User: How can a small helical binder hold a surface where charged side chains sit beside hydrophobic patches? The target is an EAL domain-containing protein from Paraburkholderia, and the minibinder has 91 residues.

Target: MISGLWREAKRANASGAHSTENDAPERAHRASVGKLLVEYQPIVSARSGVLTGAEAIARSNAEPGVLAMPDFETAFNDGCANLARWQCCTPDKVALSIDISTDQLLDDRFVPLVARGIRQHAIQPARIRFEMREPAARDVTASFVTRLSVLRRMGIAVVLDDFGLKHSTLSSLIALPVSGLKFCRQFTESLPHDSTSAAILQSVVSLARDLGISVAVDGVENPSQLAWLARFGDLDAQGNLISGPLSSTALLHWLLRSPGVSAPIRRGGQIASERLLRAPAQ

Starting binder: MSKKEMLKERLKNILEEFKILLDLKLEENDDDDDDEDEKEELEELMELADEIEEKIKKSDEGDGGDGEDEELTEEILEEYIEFVKNVKDKL

Folding the sequences together gives this model.
């Protein structure tokens, strides 16, 4: 049953993976100026295969991975527009993930920009996840912590990205007001066969559960990794086994194909509605 | 863009964030049935933020405030920015 859902999702990804038709512009992607392309990479429950979110991946000009504030604003607003469509199509808690840098977080335009996007698109802030790399200790200034606290008070999740890379420390999970962590692709490559990496993941998942922090794993490439990860319960998974980046249309199509669970029944469920309405703005 | 216009834009952004933080703080106080003095202080700060925004709006529109109202100089804009940042750090 669950493996059949993965096969359906994989076939949908293959038909919707027109990114090969965009692959010829890889040089154009790096040389491109002015036009921003935003794609969405699915994030799923490792156990059920159900879509839990999508990461907005903006492809732009000169500096890969770092957007100037106008381009970030464009990508964020595109993401919010699509998240609004996702919220309309399902009562499920599908989230938008988007990368931020320390410089973006500290820009005076950042919080107003985010607040405007939420307001203009009627987004539930709890459906937004900002992903950021673990900061160096010297970068954890009062201003940095204040901005993370503002995001938390707005109800927005912050996720430490690239966990398990060179700079990962457990002290960041304690010191920073974060809602989750995401293991990097390089860490995932060794799962499940490397016993040390497997033990680390298991221990961190247990710690995260005790702290009320979510865990995601990036770079899932093969079925044995996914099957092993499925044993951890509420673990999110992302990677080429599941899907590469998709157009907004292809992602929406994925969401609408959710088998039986698109749950017009749950849409009328009073318990789910009341929990969502009572979510703190803090 | 002149330095004055850059400072106005910066101050607009800082005030918008400040008002978001004040609104969140006011919601915390309502839920906890708590210190009425803190609530009054937060409301006074919200009014001050609105007043500063209105001064910026008048300055942008050029609505005849030059001779009567204090003109927004670069120095005044910098003082507002510093004030709001200092108060924000105490929240």
């Amino acid at each position: 049953m669950i493996s059949g859902l993965w096969r359906e999702a994989k076939r949908a990804n293959a038909s919707g993976a027109h990114s090969t038709e965009n692959d010829a512009p890889e040089r154009a992607h790096r040389a491109s100026v002015g036009k921003l392309l935003v794609e969405y990479q699915p994030i799923v429950s490792a156990r059920s295969g159900v879509l839990t979110g999508a990461e907005a991946i903006a492809r732009s000009n000169a500096e890969p991975g770092v957007l100037a504030m106008p381009d970030f604003e464009t990508a964020f607003n595109d993401g919010c527009a699509n998240l609004a469509r996702w919220q309309c199509c399902t009562p499920d808690k599908v989230a938008l993930s988007i990368d931020i840098s320390t410089d973006q977080l500290l820009d005076d335009r950042f919080v107003p920009l985010v607040a405007r996007g939420i307001r203009q698109h009627a987004i539930q802030p709890a459906r937004i996840r900002f992903e950021m790399r673990e900061p160096a200790a010297r970068d954890v200034t009062a201003s940095f912590v204040t901005r993370l606290s503002v995001l938390r008070r707005m109800g927005i999740a912050v996720v430490l990205d690239d966990f398990g890379l060179k700079h990962s420390t457990l002290s960041s999970l304690i010191a920073l007001p974060v809602s989750g962590l995401k293991f990097c692709r390089q860490f995932t490559e060794s799962l499940p066969h490397d016993s040390t990496s497997a033990a680390i993941l298991q221990s961190v998942v247990s710690l995260a559960r005790d702290l009320g922090i979510s865990v995601a794993v990036d770079g899932v490439e093969n079925p044995s990794q996914l099957a092993w990860l499925a044993r951890f319960g509420d673990l999110d998974a992302q990677g080429n086994l599941i899907s590469g980046p998709l157009s907004s249309t292809a992602l929406l199509h994925w969401l609408l194909r959710s088998p039986g669970v698109s749950a017009p029944i749950r849409r009328g469920g009073q318990i789910a509605s009341e929990r969502l309405l009572r979510a703190p703005a803090q | 863009m002149s330095k004055k216009e850059m400072l106005k834009e910066r101050l607009k952004n800082i005030l918008e964030e400040f008002k978001i933080l004040l609104d969140l703080k006011l919601e915390e106080n309502d839920d906890d049935d708590d210190d009425e003095d803190e609530k009054e202080e937060l409301e006074e700060l919200m009014e001050l933020a609105d007043e500063i925004e209105e001064k910026i709006k008048k300055s942008d529109e050029g609505d005849g405030g030059d001779g009567e109202d204090e003109e927004l100089t670069e120095e005044i804009l910098e003082e507002y920015i510093e004030f709001v940042k200092n108060v924000k750090d105490k929240l």

Advisor: It has to cover the greasy patches while leaving nearby charges paired or in water. Every structure and binding outcome here is computed rather than measured. At the start, binder helix 1 runs from target Asp108 to Arg153, mixing salt bridges with nonpolar contacts.

User: How would you categorise the binder substitution Leu91Met?

Advisor: Strongly affinity-reducing, by prediction. The binder's terminal leucine only grazes target Arg153, yet with the more flexible methionine no reliable pose emerges. So faint a contact doesn't explain the loss.

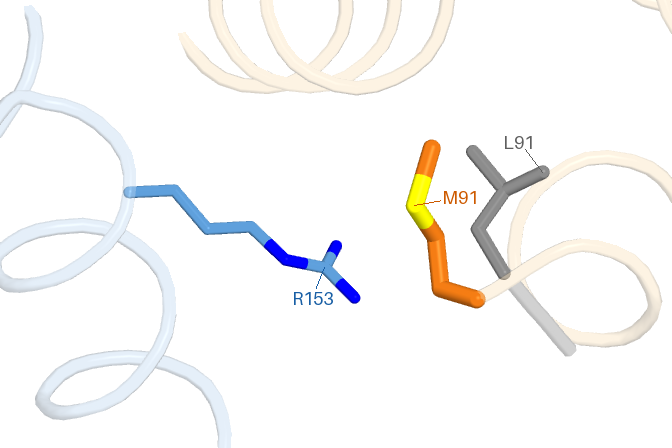
Leu91Met near target Arg153, with the old side chain gray, the new one orange and target residues blue. The close-ups each come from a single predicted structure, whose polar contacts are dashed; the text goes by what most predictions agree on, which may be fewer bonds.

User: Does Leu24Gln + Lys25Ser enhance binding?

Advisor: No, predicted binding falls sharply. In helix 1, Leu24 lies against target Arg153 and Met154, while binder Lys25 sits near that arginine's like charge. The variant has no dependable placement. A polar amide may spoil the leucine's packing, but neither substitution is isolated.

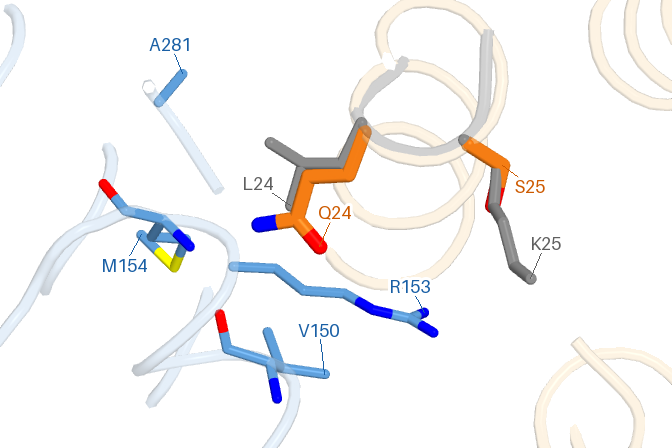
Leu24Gln + Lys25Ser beside target Val150, Arg153 and Met154.

User: In which direction does Asn13Phe + Glu16Gln + Leu24Ile + Leu91Trp push binding?

Advisor: Steeply downward in the model, leaving the pose uncertain. Binder Asn13 originally meets target Asp108 and Arg109, and binder Glu16 rests on target Pro112 while pairing with Arg116. Neutral glutamine cannot keep that salt bridge, which is one possible cause.

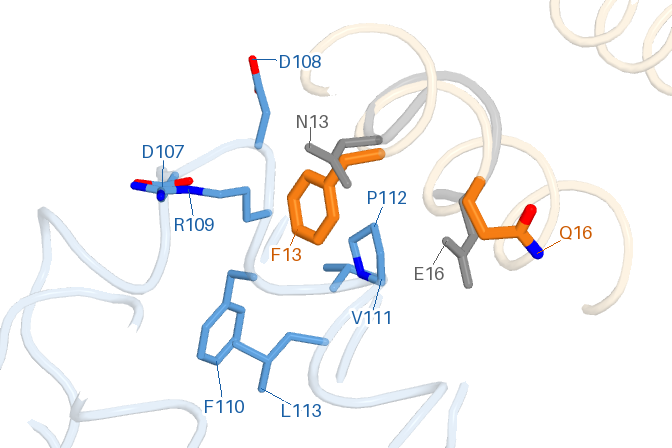
Asn13Phe + Glu16Gln near target Asp108, Arg109 and Pro112.

User: Does Asn13Glu + Glu16Asp + Leu21Ser + Leu24Tyr bind more tightly than the running best?

Advisor: No; predicted binding is far weaker, with no trustworthy complex. Binder Glu13 would put an acid beside target Asp108, the shorter Asp16 might miss target Arg116, and Ser21 gives up leucine's hydrophobic contact with target Val150. Any could contribute, as could the bulkier Tyr24.

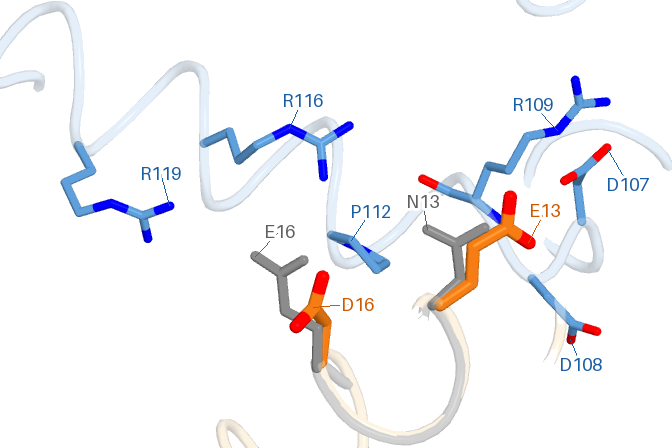
Asn13Glu + Glu16Asp with target Asp108, Arg109, Pro112 and Arg116.

User: Is Arg10His affinity-enhancing, affinity-reducing or neutral?

Advisor: It is predicted to reduce affinity greatly. Arg10, in helix 1, forms a salt bridge with target Asp108, and the variant finds no convincing pose. Histidine is shorter and mostly uncharged, so this lone substitution suggests that the position needs reach, positive charge or both.

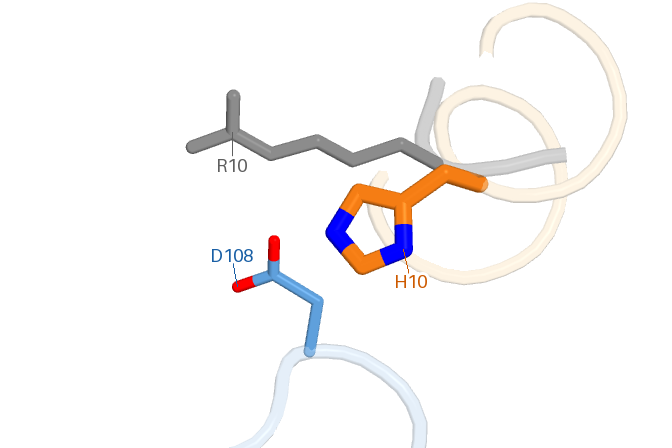
Arg10His beside target Asp108.

User: Does Ile20Phe + Glu28Tyr improve binding?

Advisor: No, modelled binding is much worse, and the placement is unresolved. Binder Ile20 brushes target Val111, Ala115 and Met154, where a rigid ring may not fit. Tyrosine also removes the charge that pairs binder Glu28 with target Arg153.

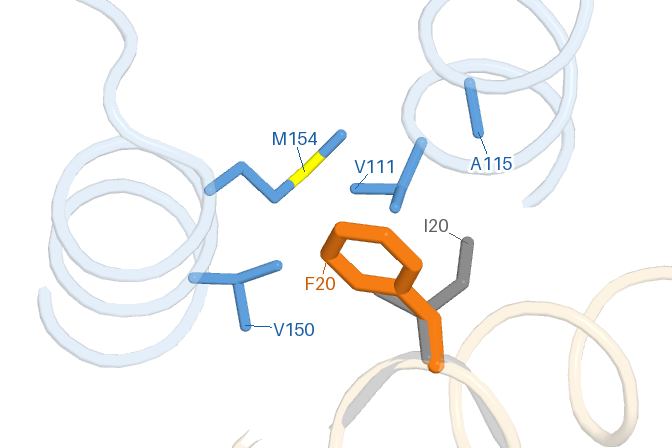
Ile20Phe among target Val111, Ala115, Val150 and Met154.

User: Which way does Glu16Gln + Ile20Leu + Glu27Asp + Glu28Leu move binding?

Advisor: Far downward, as computed, without a reliable pose. Binder Glu27 has no steady partner, but Glu16 and Glu28 pair with target Arg116 and Arg153. Losing both salt bridges is a plausible cause.

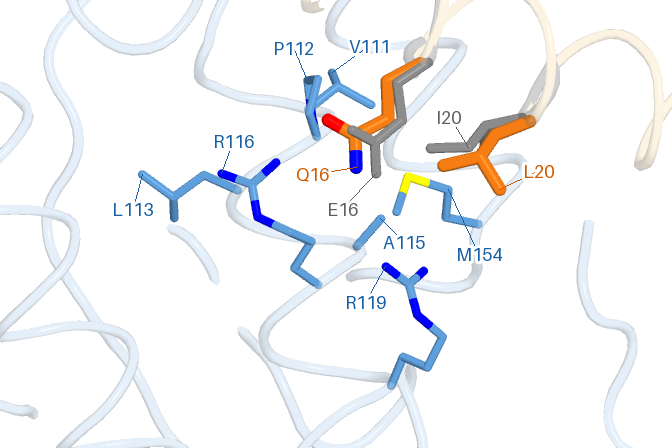
Glu16Gln + Ile20Leu near target Pro112, Ala115, Arg116 and Met154.

User: Is Arg10His + Asn13Gln + Glu17Val + Lys88Gln a tighter binder?

Advisor: No; it is expected to be far weaker, and its pose is uncertain. Valine cannot keep binder Glu17's salt bridge to target Arg147, and Arg10His is already damaging alone. Removing the charge of Lys88, in helix 3 near that same arginine, does not compensate. The starting design remains the running best.

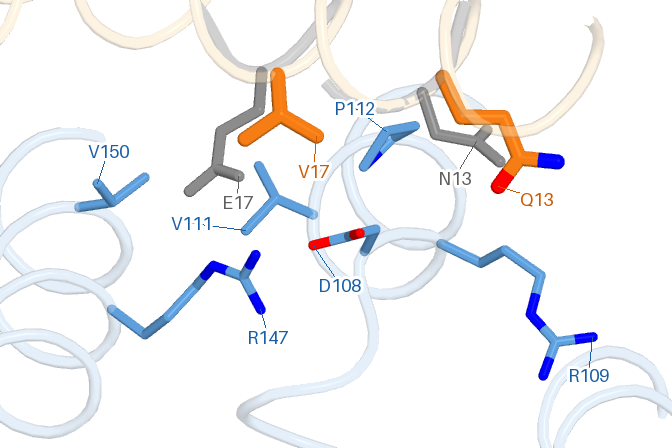
Asn13Gln + Glu17Val near target Asp108, Arg109, Val111 and Arg147.

User: Which category does Asn13Tyr fall into?

Advisor: Affinity-enhancing, by prediction, and it becomes the running best. Tyrosine keeps asparagine's contacts with target Asp108 and Arg109 and also reaches Pro112. Aromatic rings pack well against proline, which probably helps. The earlier phenylalanine came with other substitutions, so that loss doesn't rule out a ring here.

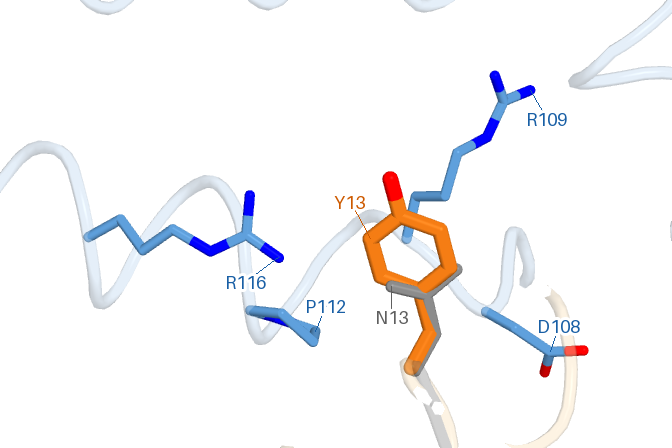
Asn13Tyr with target Asp108, Arg109, Pro112 and Arg116.

User: Does adding Ile14Val + Lys25Ser + Glu44Leu + Leu45Tyr enhance binding?

Advisor: Yes, predicted binding improves, and all four carry forward. Binder Val14 retains isoleucine's contact with target Asp108. Ser25 hydrogen-bonds to target Arg153, plausibly relieving lysine's repulsion, which casts suspicion on Leu24Gln in the earlier pair. In helix 2, neither old residue has a steady contact; Leu44 now grazes target Trp6, while Tyr45 finds no partner. The pose shifts, and binder Tyr13 and Glu17 lose their packing against target Asp108 and Arg147, respectively. No single substitution can take the credit.

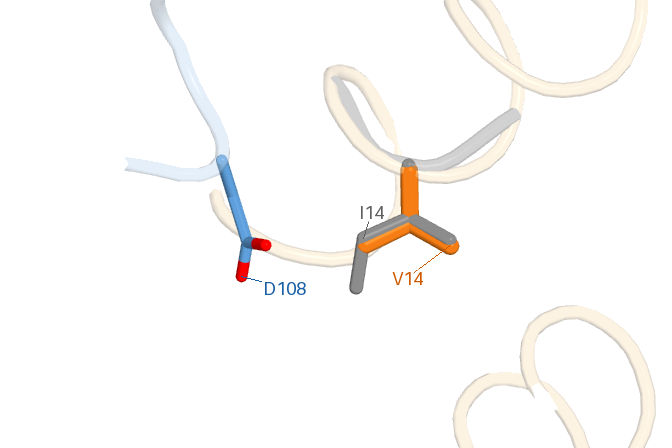
Ile14Val beside target Asp108.

User: Where does Glu41Arg + Glu47Arg push binding?

Advisor: Upward in the model, giving a new running best. Neither helix 2 glutamate has a lasting contact, whereas Arg41 lies against target Ala12 and Arg47 skims target Leu5. The pose shifts again: binder Tyr13 regains target Asp108, and binder Leu44 and Tyr45 meet target Glu8 and Ala9, respectively. Neither arginine forms a salt bridge with the target, so the benefit may come from packing or from trimming the binder's heavy negative charge.

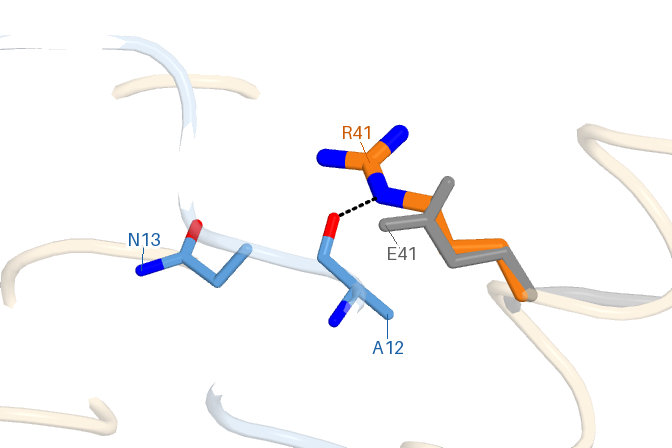
Glu41Arg near target Ala12 and Asn13.

User: Does Lys3Arg + Leu21Val + Asp89Arg bind more tightly than the running best?

Advisor: Yes, it is predicted to bind more tightly, and all three are kept. Binder Arg3 just reaches target Glu26, where lysine has no steady contact, and Val21 preserves the hydrophobic contact with target Val150. In helix 3, Asp89 only brushes target Thr146; the longer arginine also skims target His18, Thr20, Glu21, Asn22 and Ala142. Elsewhere, binder Glu17 packs against target Arg147 again, and binder Lys55 meets target Ile2. Several small gains may be adding up in this step.

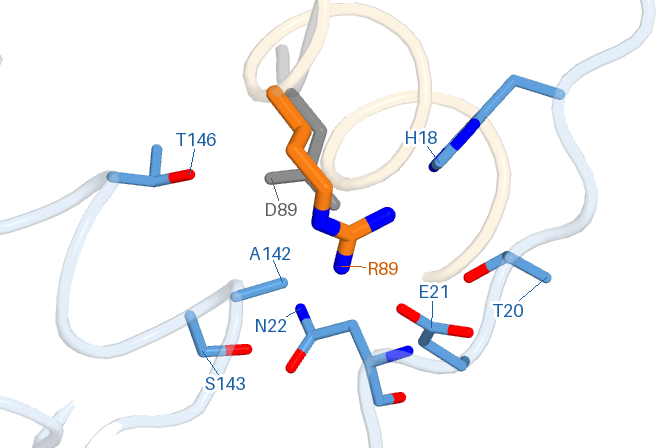
Asp89Arg with target His18, Thr20, Glu21, Asn22, Ala142 and Thr146.

User: How would you classify Ile52Leu?

Advisor: Roughly affinity-neutral, as computed, so Ile52 stays. Either isomer in helix 2 rests against target Ile2, suggesting that both supply enough hydrophobic surface. Binder Arg89 gains packing with target Glu21 and a salt bridge to target Asp23, without evident benefit.

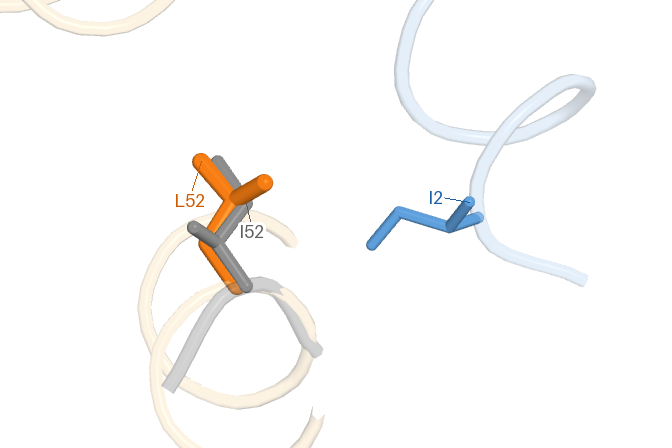
Ile52Leu beside target Ile2.

User: Does Asn29Ala + Asp37Glu strengthen binding?

Advisor: No, predicted binding is essentially unaltered, and the running best stands. These positions, in helices 1 and 2, have no steady target contact before or after, which probably explains the indifference.

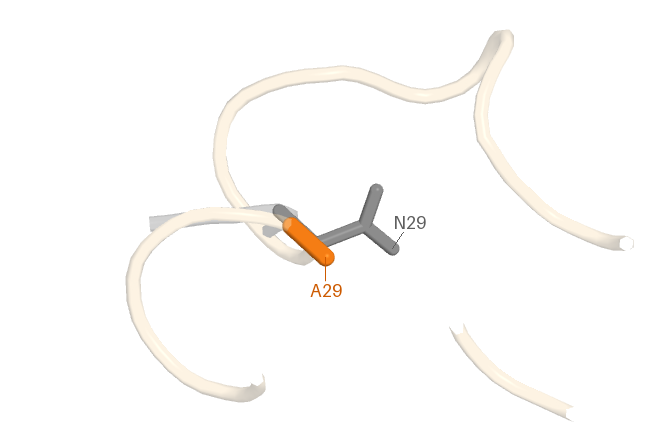
Asn29Ala, with no target residue close enough to be drawn.

User: Which design is best overall?

Advisor: The one from the Lys3Arg + Leu21Val + Asp89Arg step. It is predicted to bind far better than the start, with a confidently modelled interface involving all three helices.

Final binder: MSRKEMLKERLKYVLEEFKIVLDLSLEENDDDDDDEDEKERLELYMRLADEIEEKIKKSDEGDGGDGEDEELTEEILEEYIEFVKNVKRKL

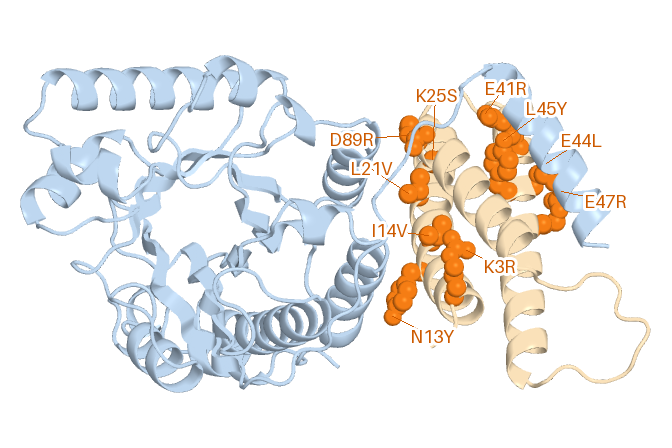
The final complex, with the target pale blue, the binder pale orange and side chains that differ from the start as orange spheres.

User: What does this target want from a binder?

Advisor: Along helix 1, the predictions favor complementary charges: binder Arg10 against target Asp108, and binder Glu16, Glu17 and Glu28 against target Arg116, Arg147 and Arg153. They also favor tyrosine at binder position 13 over target Pro112, aliphatic side chains at 20, 21 and 24 over target Val150 and Met154, and a small polar residue at 25. Of these positions, only 10 and 13 are tested alone.

A second patch, formed by target Ile2, Leu5, Trp6 and Ala9, takes aliphatic and aromatic side chains from binder Leu44, Tyr45, Leu48, Ile52, Tyr80 and Phe83. The predictions argue against shortening or neutralising the salt-bridging residues, making the hydrophobic contacts polar, or placing an acid beside target Asp108.